# A nanobody against 2-C-methyl-D-erythritol 2,4-cyclodiphosphate synthase

The binder covers a patch of helices and loops on 2-C-methyl-D-erythritol 2,4-cyclodiphosphate synthase from Shewanella oneidensis. This surface mixes nonpolar side chains with histidines, lysines and exposed backbone. All structures and binding effects here are computed, not measured.

Target: MKIRIGHGFDVHKFGEPRPLILCGVEVPYETGLVAHSDGDVVLHAISDAILGAMALGDIGKHFPDTDAAYKGADSRVLLRHCYALAKAKGFELGNLDVTIIAQAPKMAPHIEDMRQVLAADLNADVADINVKATTTEKLGFTGRKEGIAVEAVVLLSRQ

Starting nanobody: QVQLVESGGGMVQPGGSLRLSCAASGFTSSDYLESWVRRAPGKGPEWVSSIAEIFPGPLYADSVKGRFTISRDNAKNTLYLQMNSLKPEDTALYYCAKQNLDKAGGQIDWGQGTQVTVSS

The two are predicted to dock like this:
Amino acid sequence: MKIRIGHGFDVHKFGEPRPLILCGVEVPYETGLVAHSDGDVVLHAISDAILGAMALGDIGKHFPDTDAAYKGADSRVLLRHCYALAKAKGFELGNLDVTIIAQAPKMAPHIEDMRQVLAADLNADVADINVKATTTEKLGFTGRKEGIAVEAVVLLSRQ
Amino acid sequence: QVQLVESGGGMVQPGGSLRLSCAASGFTSSDYLESWVRRAPGKGPEWVSSIAEIFPGPLYADSVKGRFTISRDNAKNTLYLQMNSLKPEDTALYYCAKQNLDKAGGQIDWGQGTQVTVSS
Repeated sequence: MKIRIGHGFDVHKFGEPRPLILCGVEVPYETGLVAHSDGDVVLHAISDAILGAMALGDIGKHFPDTDAAYKGADSRVLLRHCYALAKAKGFELGNLDVTIIAQAPKMAPHIEDMRQVLAADLNADVADINVKATTTEKLGFTGRKEGIAVEAVVLLSRQ
Repeated sequence: QVQLVESGGGMVQPGGSLRLSCAASGFTSSDYLESWVRRAPGKGPEWVSSIAEIFPGPLYADSVKGRFTISRDNAKNTLYLQMNSLKPEDTALYYCAKQNLDKAGGQIDWGQGTQVTVSS
């Protein structure tokens, strides 16, 4: 059995008149995130973690911002592409831990739905998926409600 | 029923070339990740290359970059692997694989493999 870890980090600023989509879940809020895709910073960080574990670079290498083919793209489709590459290399999800760093909106009511979206897309037991949220105590750009930052850590294994 | 059938394997001397084919039937009209994976004697599976329409270009394992080229013919629903500058360590059973990228939790469909042997 081989084990690989990956880490993803992504940040998007607020400021688009679109729904706020986080980890495939629409979260009520006054604004969405600025992005070429659907703005799902959570799925982007997770995709980066998977690509990192596979030594395949990052999400920008695979889905460039400059390519109109990805405009408005559903980040769940992008996540499935990244995981399909890991599966082609013979790897499966061990576990996933996600931290959403935001002053607002509140994440707690949405965490279970987020875990279920990830379990479906990664063909995984929900018990292997954790999503948690924290503020930065009103410090920095997250504390000023300028955007959302996400960290993701993934463990992949091959039998 | 979906089916993948590999062909084009055989024996070749070091430095030679082979072109593998993988004919697909029974698959729906979707976006797919298509891959070549090989298994050398006594070893586990090793990913070789992948292609999908959503990617800017094909992806290759470091061990085959510059020597192997993955491509596909949409009209024939056939995936190819052009293998040049073959080495003894390329000896393996080569499988094609297909994964539906439009569905969550999609399964990998595998062919039965075609043998490549690089030996003098």

Numbering is sequential along each chain, not an antibody scheme. Initially, CDR2 lies against target His62, Phe63, Tyr70 and His81, while CDR1 meets Ala84 and Leu85, and CDR3 reaches Lys87 and Ala120. Throughout, swapped residues are the binder's and their contact partners are the target's.

## Variant 1

Ile54 to Phe changes a residue lying against target Phe63, Tyr70 and His81, and Leu101 to Gln changes another His81 partner. Carrying both, the binder is probably far weaker than the start. No reliable pose emerges, so contacts cannot explain the loss.

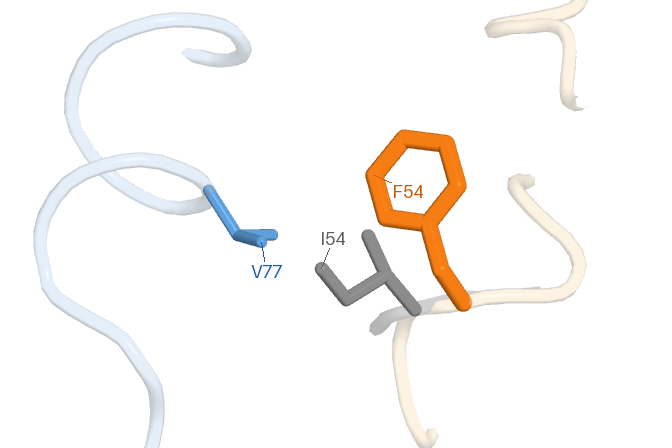
Ile54 to Phe near target Val77, with the old binder overlaid on the new pose, old side chain gray, new orange and target blue. In every panel, a dashed line is a polar contact in that particular model; the discussion ignores those that don't recur across predictions.

## Variant 2

The swaps are Pro56 to Ile, Ala104 to Pro and Gly105 to Arg. Pro56 touches target His62 and Pro64, Ala104 touches Ala120, and Gly105 grazes it. Set against the start, this variant is predicted to be weaker. Arg105 hydrogen-bonds to Ala120 and Asn123, but binder Gln99 and Gly106 lose their bonds to Ala84 and Lys87, possibly outweighing that gain.

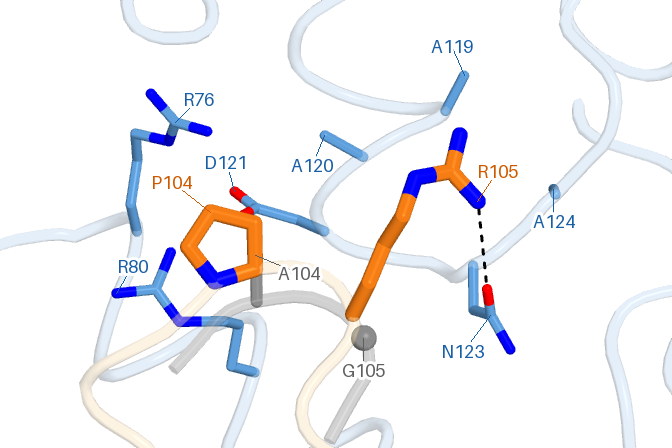
Gly105 to Arg and Ala104 to Pro near target Ala120 and Asn123.

## Variant 3

Ile54 to Thr, Pro56 to Phe and Leu101 to Ser alter partners of target Phe63, Pro64 and His81, respectively. Should the binder carry them, its predicted affinity falls sharply. The pose is uncertain, though losing two nonpolar side chains may contribute.

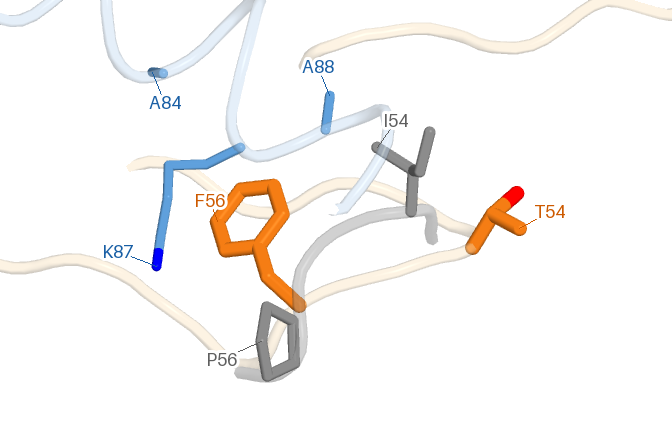
Pro56 to Phe and Ile54 to Thr, with the old binder overlaid on the new pose, near target Ala84, Lys87 and Ala88.

## Variant 4

Gln99 to Ile replaces a residue hydrogen-bonded to target Ala84's backbone, and Ile108 to Gln replaces one resting on Lys87. As a variant of the start, this is an equally effective binder in the model. Ile99 touches Ala84, Lys87 and Ala88, while Gln108 bonds to Lys87's backbone, so the changes may offset each other.

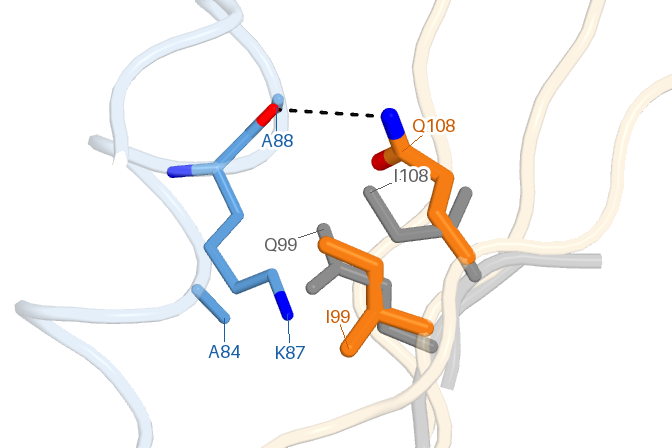
Gln99 to Ile and Ile108 to Gln beside target Ala84, Lys87 and Ala88.

## Variant 5

Phe55 to Asn replaces a ring contacting target Phe63, His81 and Leu85, while Ala104 to His enlarges Ala120's partner. Compared with the start, the predicted outcome is a large loss. Without a dependable pose, the cause stays unclear.

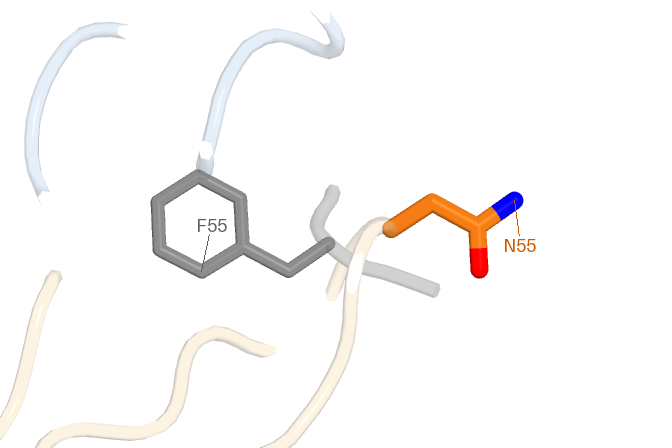
Phe55 to Asn, with the old binder overlaid on the new pose and no target residue close enough to draw.

## Variant 6

This variant combines Pro56 to Ile, Pro58 to Ala and Gln99 to Ile. Pro56 touches target His62 and Pro64, Pro58 has no steady partner, and Gln99 bonds to Ala84. With these swaps, the binder is probably stronger than the start, and it becomes the best design so far.

Ile56 keeps proline's contacts and adds a backbone hydrogen bond with His62, while Ile99 covers Ala84 and Ala88. Unlike proline, isoleucine has a backbone NH to donate, which may help, although no swap is isolated.

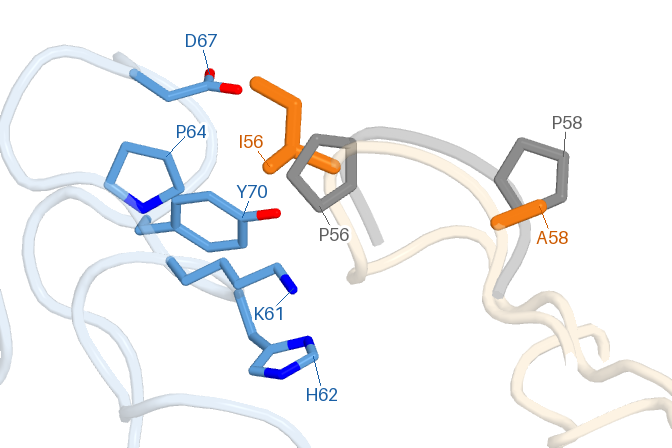
Pro56 to Ile and Pro58 to Ala, with target His62, Pro64 and Tyr70.

## Variant 7

The swaps are Ala52 to Gln, Leu59 to Asp and Ala104 to Trp. Ala52 grazes target His81, Leu59 touches His62 and Leu85, and Ala104 meets Ala120. Against the best design so far, this variant is predicted to be much weaker. No clear pose forms; charge beside Leu85 or bulk beside Ala120 could be responsible.

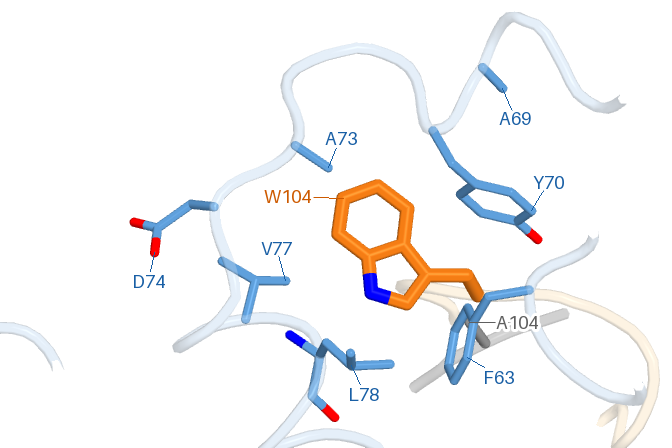
Ala104 to Trp, with the old binder overlaid on the new pose, near target Phe63, Tyr70 and Val77.

## Variant 8

Leu33 to Met, Ile54 to His and Leu101 to Ile change partners of target Leu85, Phe63 and His81, respectively. Should the binder carry them, its modelled affinity holds about steady. His54 only brushes Tyr70, but Met33 adds His81 and Ile101 adds Arg80, perhaps compensating.

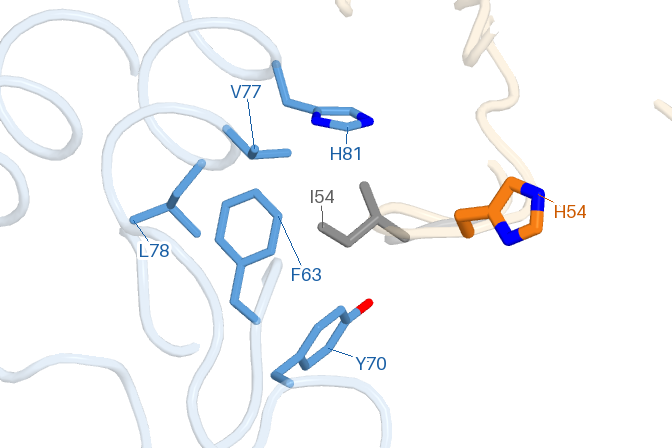
Ile54 to His near target Phe63, Tyr70 and His81.

## Variant 9

Ile56 to Arg and Gly105 to Arg replace residues whose backbones bond with target His62 and Asp121, respectively. As a variant of the best design so far, this is expected to be weaker. Arg56 forms a salt bridge with Asp67 and Arg105 bonds to Asn123, apparently too little to replace the lost interactions.

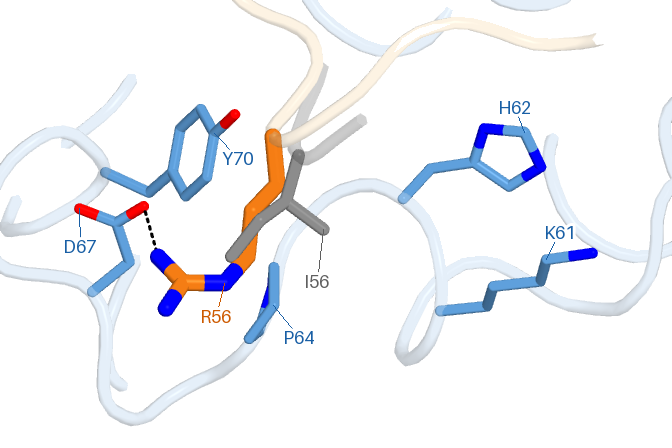
Ile56 to Arg near target His62, Pro64 and Asp67.

## Variant 10

Ile56 to Pro, Ala104 to Pro and Gly106 to Pro alter partners of target His62, Ala120 and Lys87, respectively. The computed outcome, relative to the best design so far, is a loss. All three prolines touch the target, but the backbone bonds to His62 and Lys87 disappear, plausibly because proline lacks an NH.

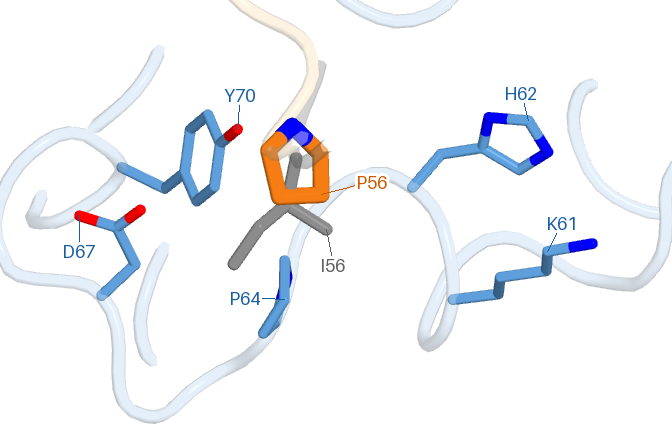
Ile56 to Pro near target His62 and Pro64.

## Variant 11

Ile56 to Val shortens the residue on target His62 and Pro64, and Ile99 to Phe enlarges the one on Ala84 and Ala88. Carrying both, the binder is probably weaker than the best design so far. Phe99 adds Lys87, but Val56 loses both partners and binder Ile54 leaves Phe63, suggesting a loosened CDR2.

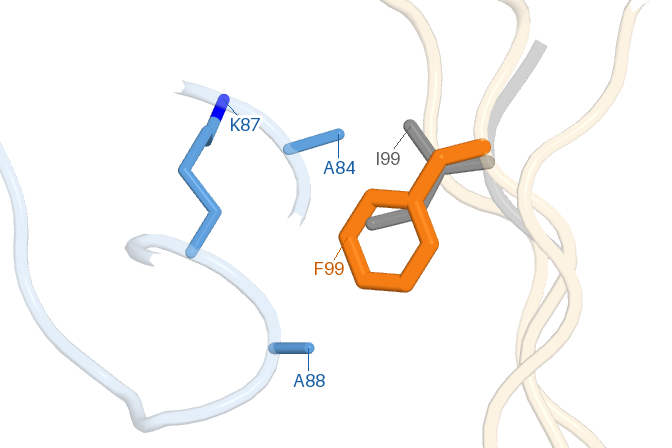
Ile99 to Phe beside target Ala84, Lys87 and Ala88.

## Variant 12

Ile56 to Pro, Ile99 to Glu and Gly105 to Asn change partners of target His62, Ala84 and Asp121, respectively. Set against the best design so far, this variant is predicted to be roughly equivalent. Glu99 forms a salt bridge with Lys87, which may balance the lost backbone bonds to His62 and Asp121.

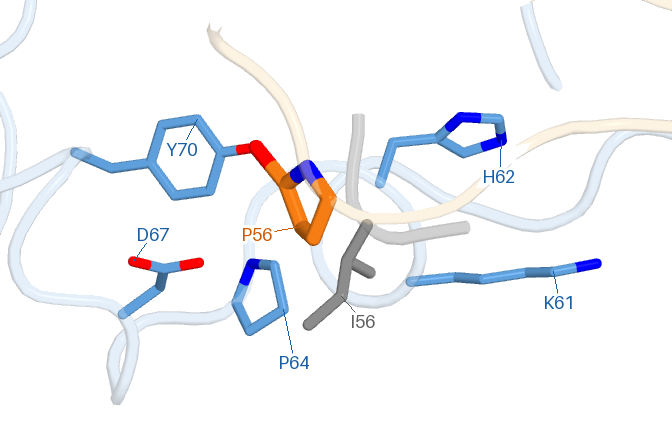
Ile56 to Pro near target Pro64 and Tyr70.

## Variant 13

Ser35 to Leu and Ala104 to Trp enlarge residues that graze target Ala88 and touch Ala120, respectively. Should the binder carry both, its predicted affinity drops steeply. No trustworthy pose results. Both variants with Trp104 fare badly, hinting at limited room, though neither isolates it.

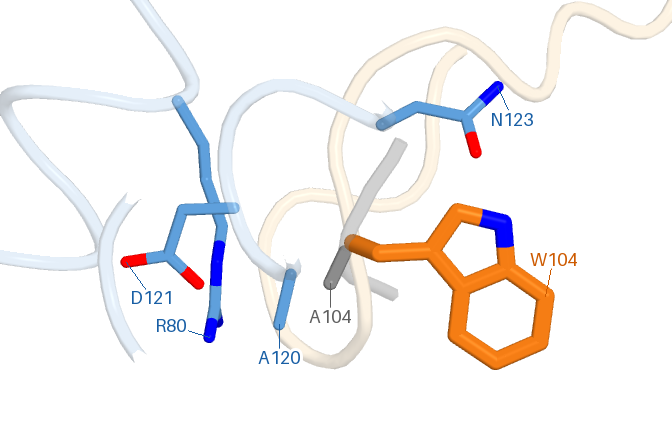
Ala104 to Trp near target Arg80, Ala120 and Asp121.

## Variant 14

Asp31 to Leu replaces a hydrogen-bond partner of target His81, and Ala52 to Gln lengthens a residue just reaching that histidine. As a variant of the best design so far, this is modelled as about equally effective. Leu31 merely skims Val77 while Gln52 settles against His81, possibly an even trade.

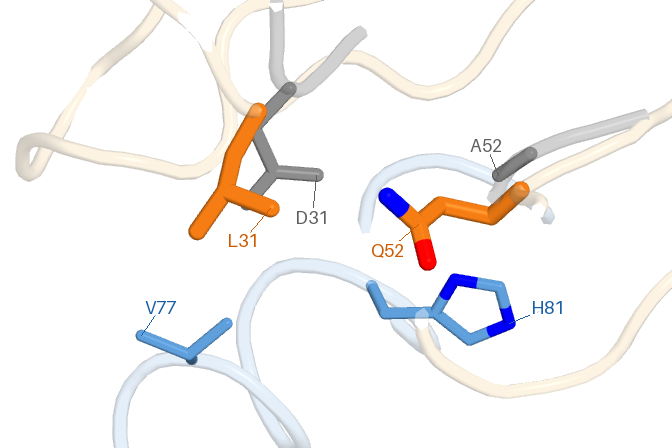
Asp31 to Leu and Ala52 to Gln near target Val77 and His81.

## Variant 15

Phe55 to Met replaces the ring on target Phe63, His81 and Leu85, and Ala104 to Pro changes Ala120's partner. Against the best design so far, the predicted outcome is a gain, and both swaps are carried forward.

Met55 touches His81, and its backbone bonds to Tyr70. Pro104 covers Ala120 and Asp121, while the backbones of binder Leu101 and Asp102 gain bonds to Arg80. Proline may steady CDR3, but it also appears in two losing variants, so any benefit seems to depend on context.

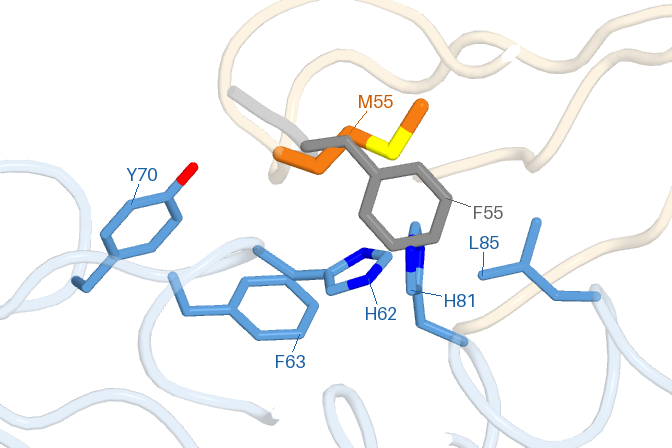
Phe55 to Met near target Phe63, Tyr70 and His81.

## Variant 16

Met55 to Ser and Leu101 to Gln make two partners of target His81 polar. With both, the binder is probably weaker than the best design so far. Each new residue hydrogen-bonds to His81, yet polar groups must shed water to bind, and these bonds may not repay that cost.

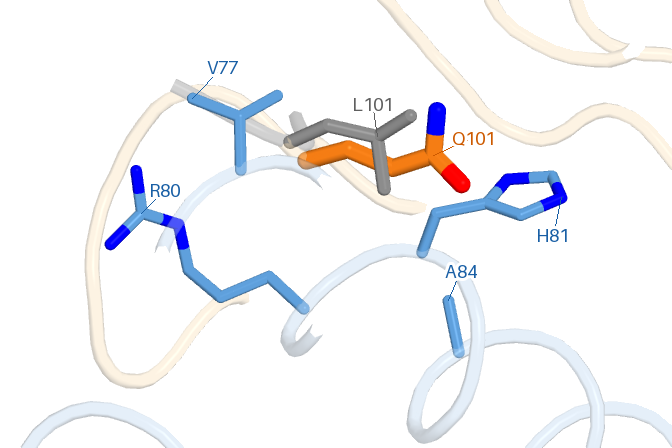
Leu101 to Gln near target Arg80, His81 and Ala84.

## Variant 17

Ala52 to Ser adds a hydroxyl to a residue grazing target His81, and Gly105 to Arg replaces one bonded to Ala120's backbone. Set against the best design so far, this variant is predicted to be stronger, and both swaps are kept.

Ser52 touches and hydrogen-bonds to His81, while Arg105 retains the backbone bond and leans on Ala120. Serine may help by adding a bond while the histidine keeps its nonpolar neighbors, but the swaps are not tested separately.

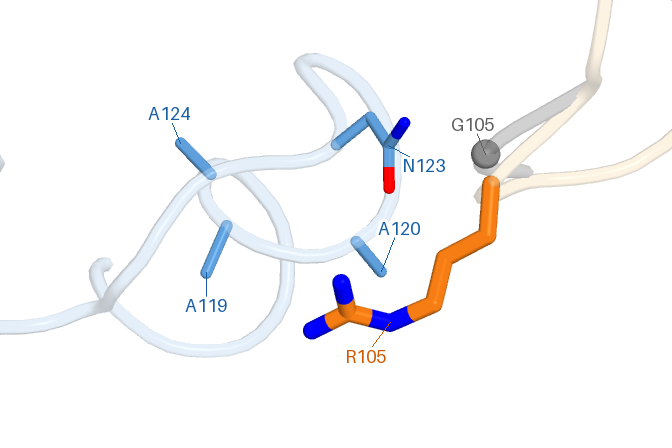
Gly105 to Arg near target Ala120 and Asn123.

## What this target wants

Variant 17 is the best overall, predicted to bind far better than the start. It carries Ser52, Met55, Ile56, Ala58, Ile99, Pro104 and Arg105.

Final nanobody: QVQLVESGGGMVQPGGSLRLSCAASGFTSSDYLESWVRRAPGKGPEWVSSISEIMIGALYADSVKGRFTISRDNAKNTLYLQMNSLKPEDTALYYCAKINLDKPRGQIDWGQGTQVTVSS

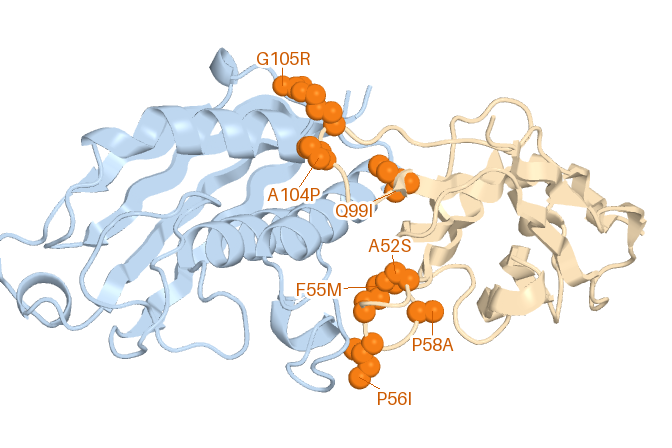
The final complex, with target pale blue, binder pale orange and side chains differing from the start as orange spheres.

The predictions favor nonpolar side chains at binder positions 54, 55 and 101 around target His81, with a small hydrogen-bonding residue at 52. Binder Leu33 and Leu59 cover target Leu85, and framework Trp47 rests on Ala88 and Lys89. Position 99 appears more tolerant.

They also favor backbone hydrogen bonds, from binder Ile56, Arg105 and Gly106 to target His62, Ala120 and Lys87, respectively, and a compact residue at 104. Because swaps come in groups, the cautions are tentative: avoid bulky rings at 104, polar side chains at 55 and 101, charge at 59 and proline at 106.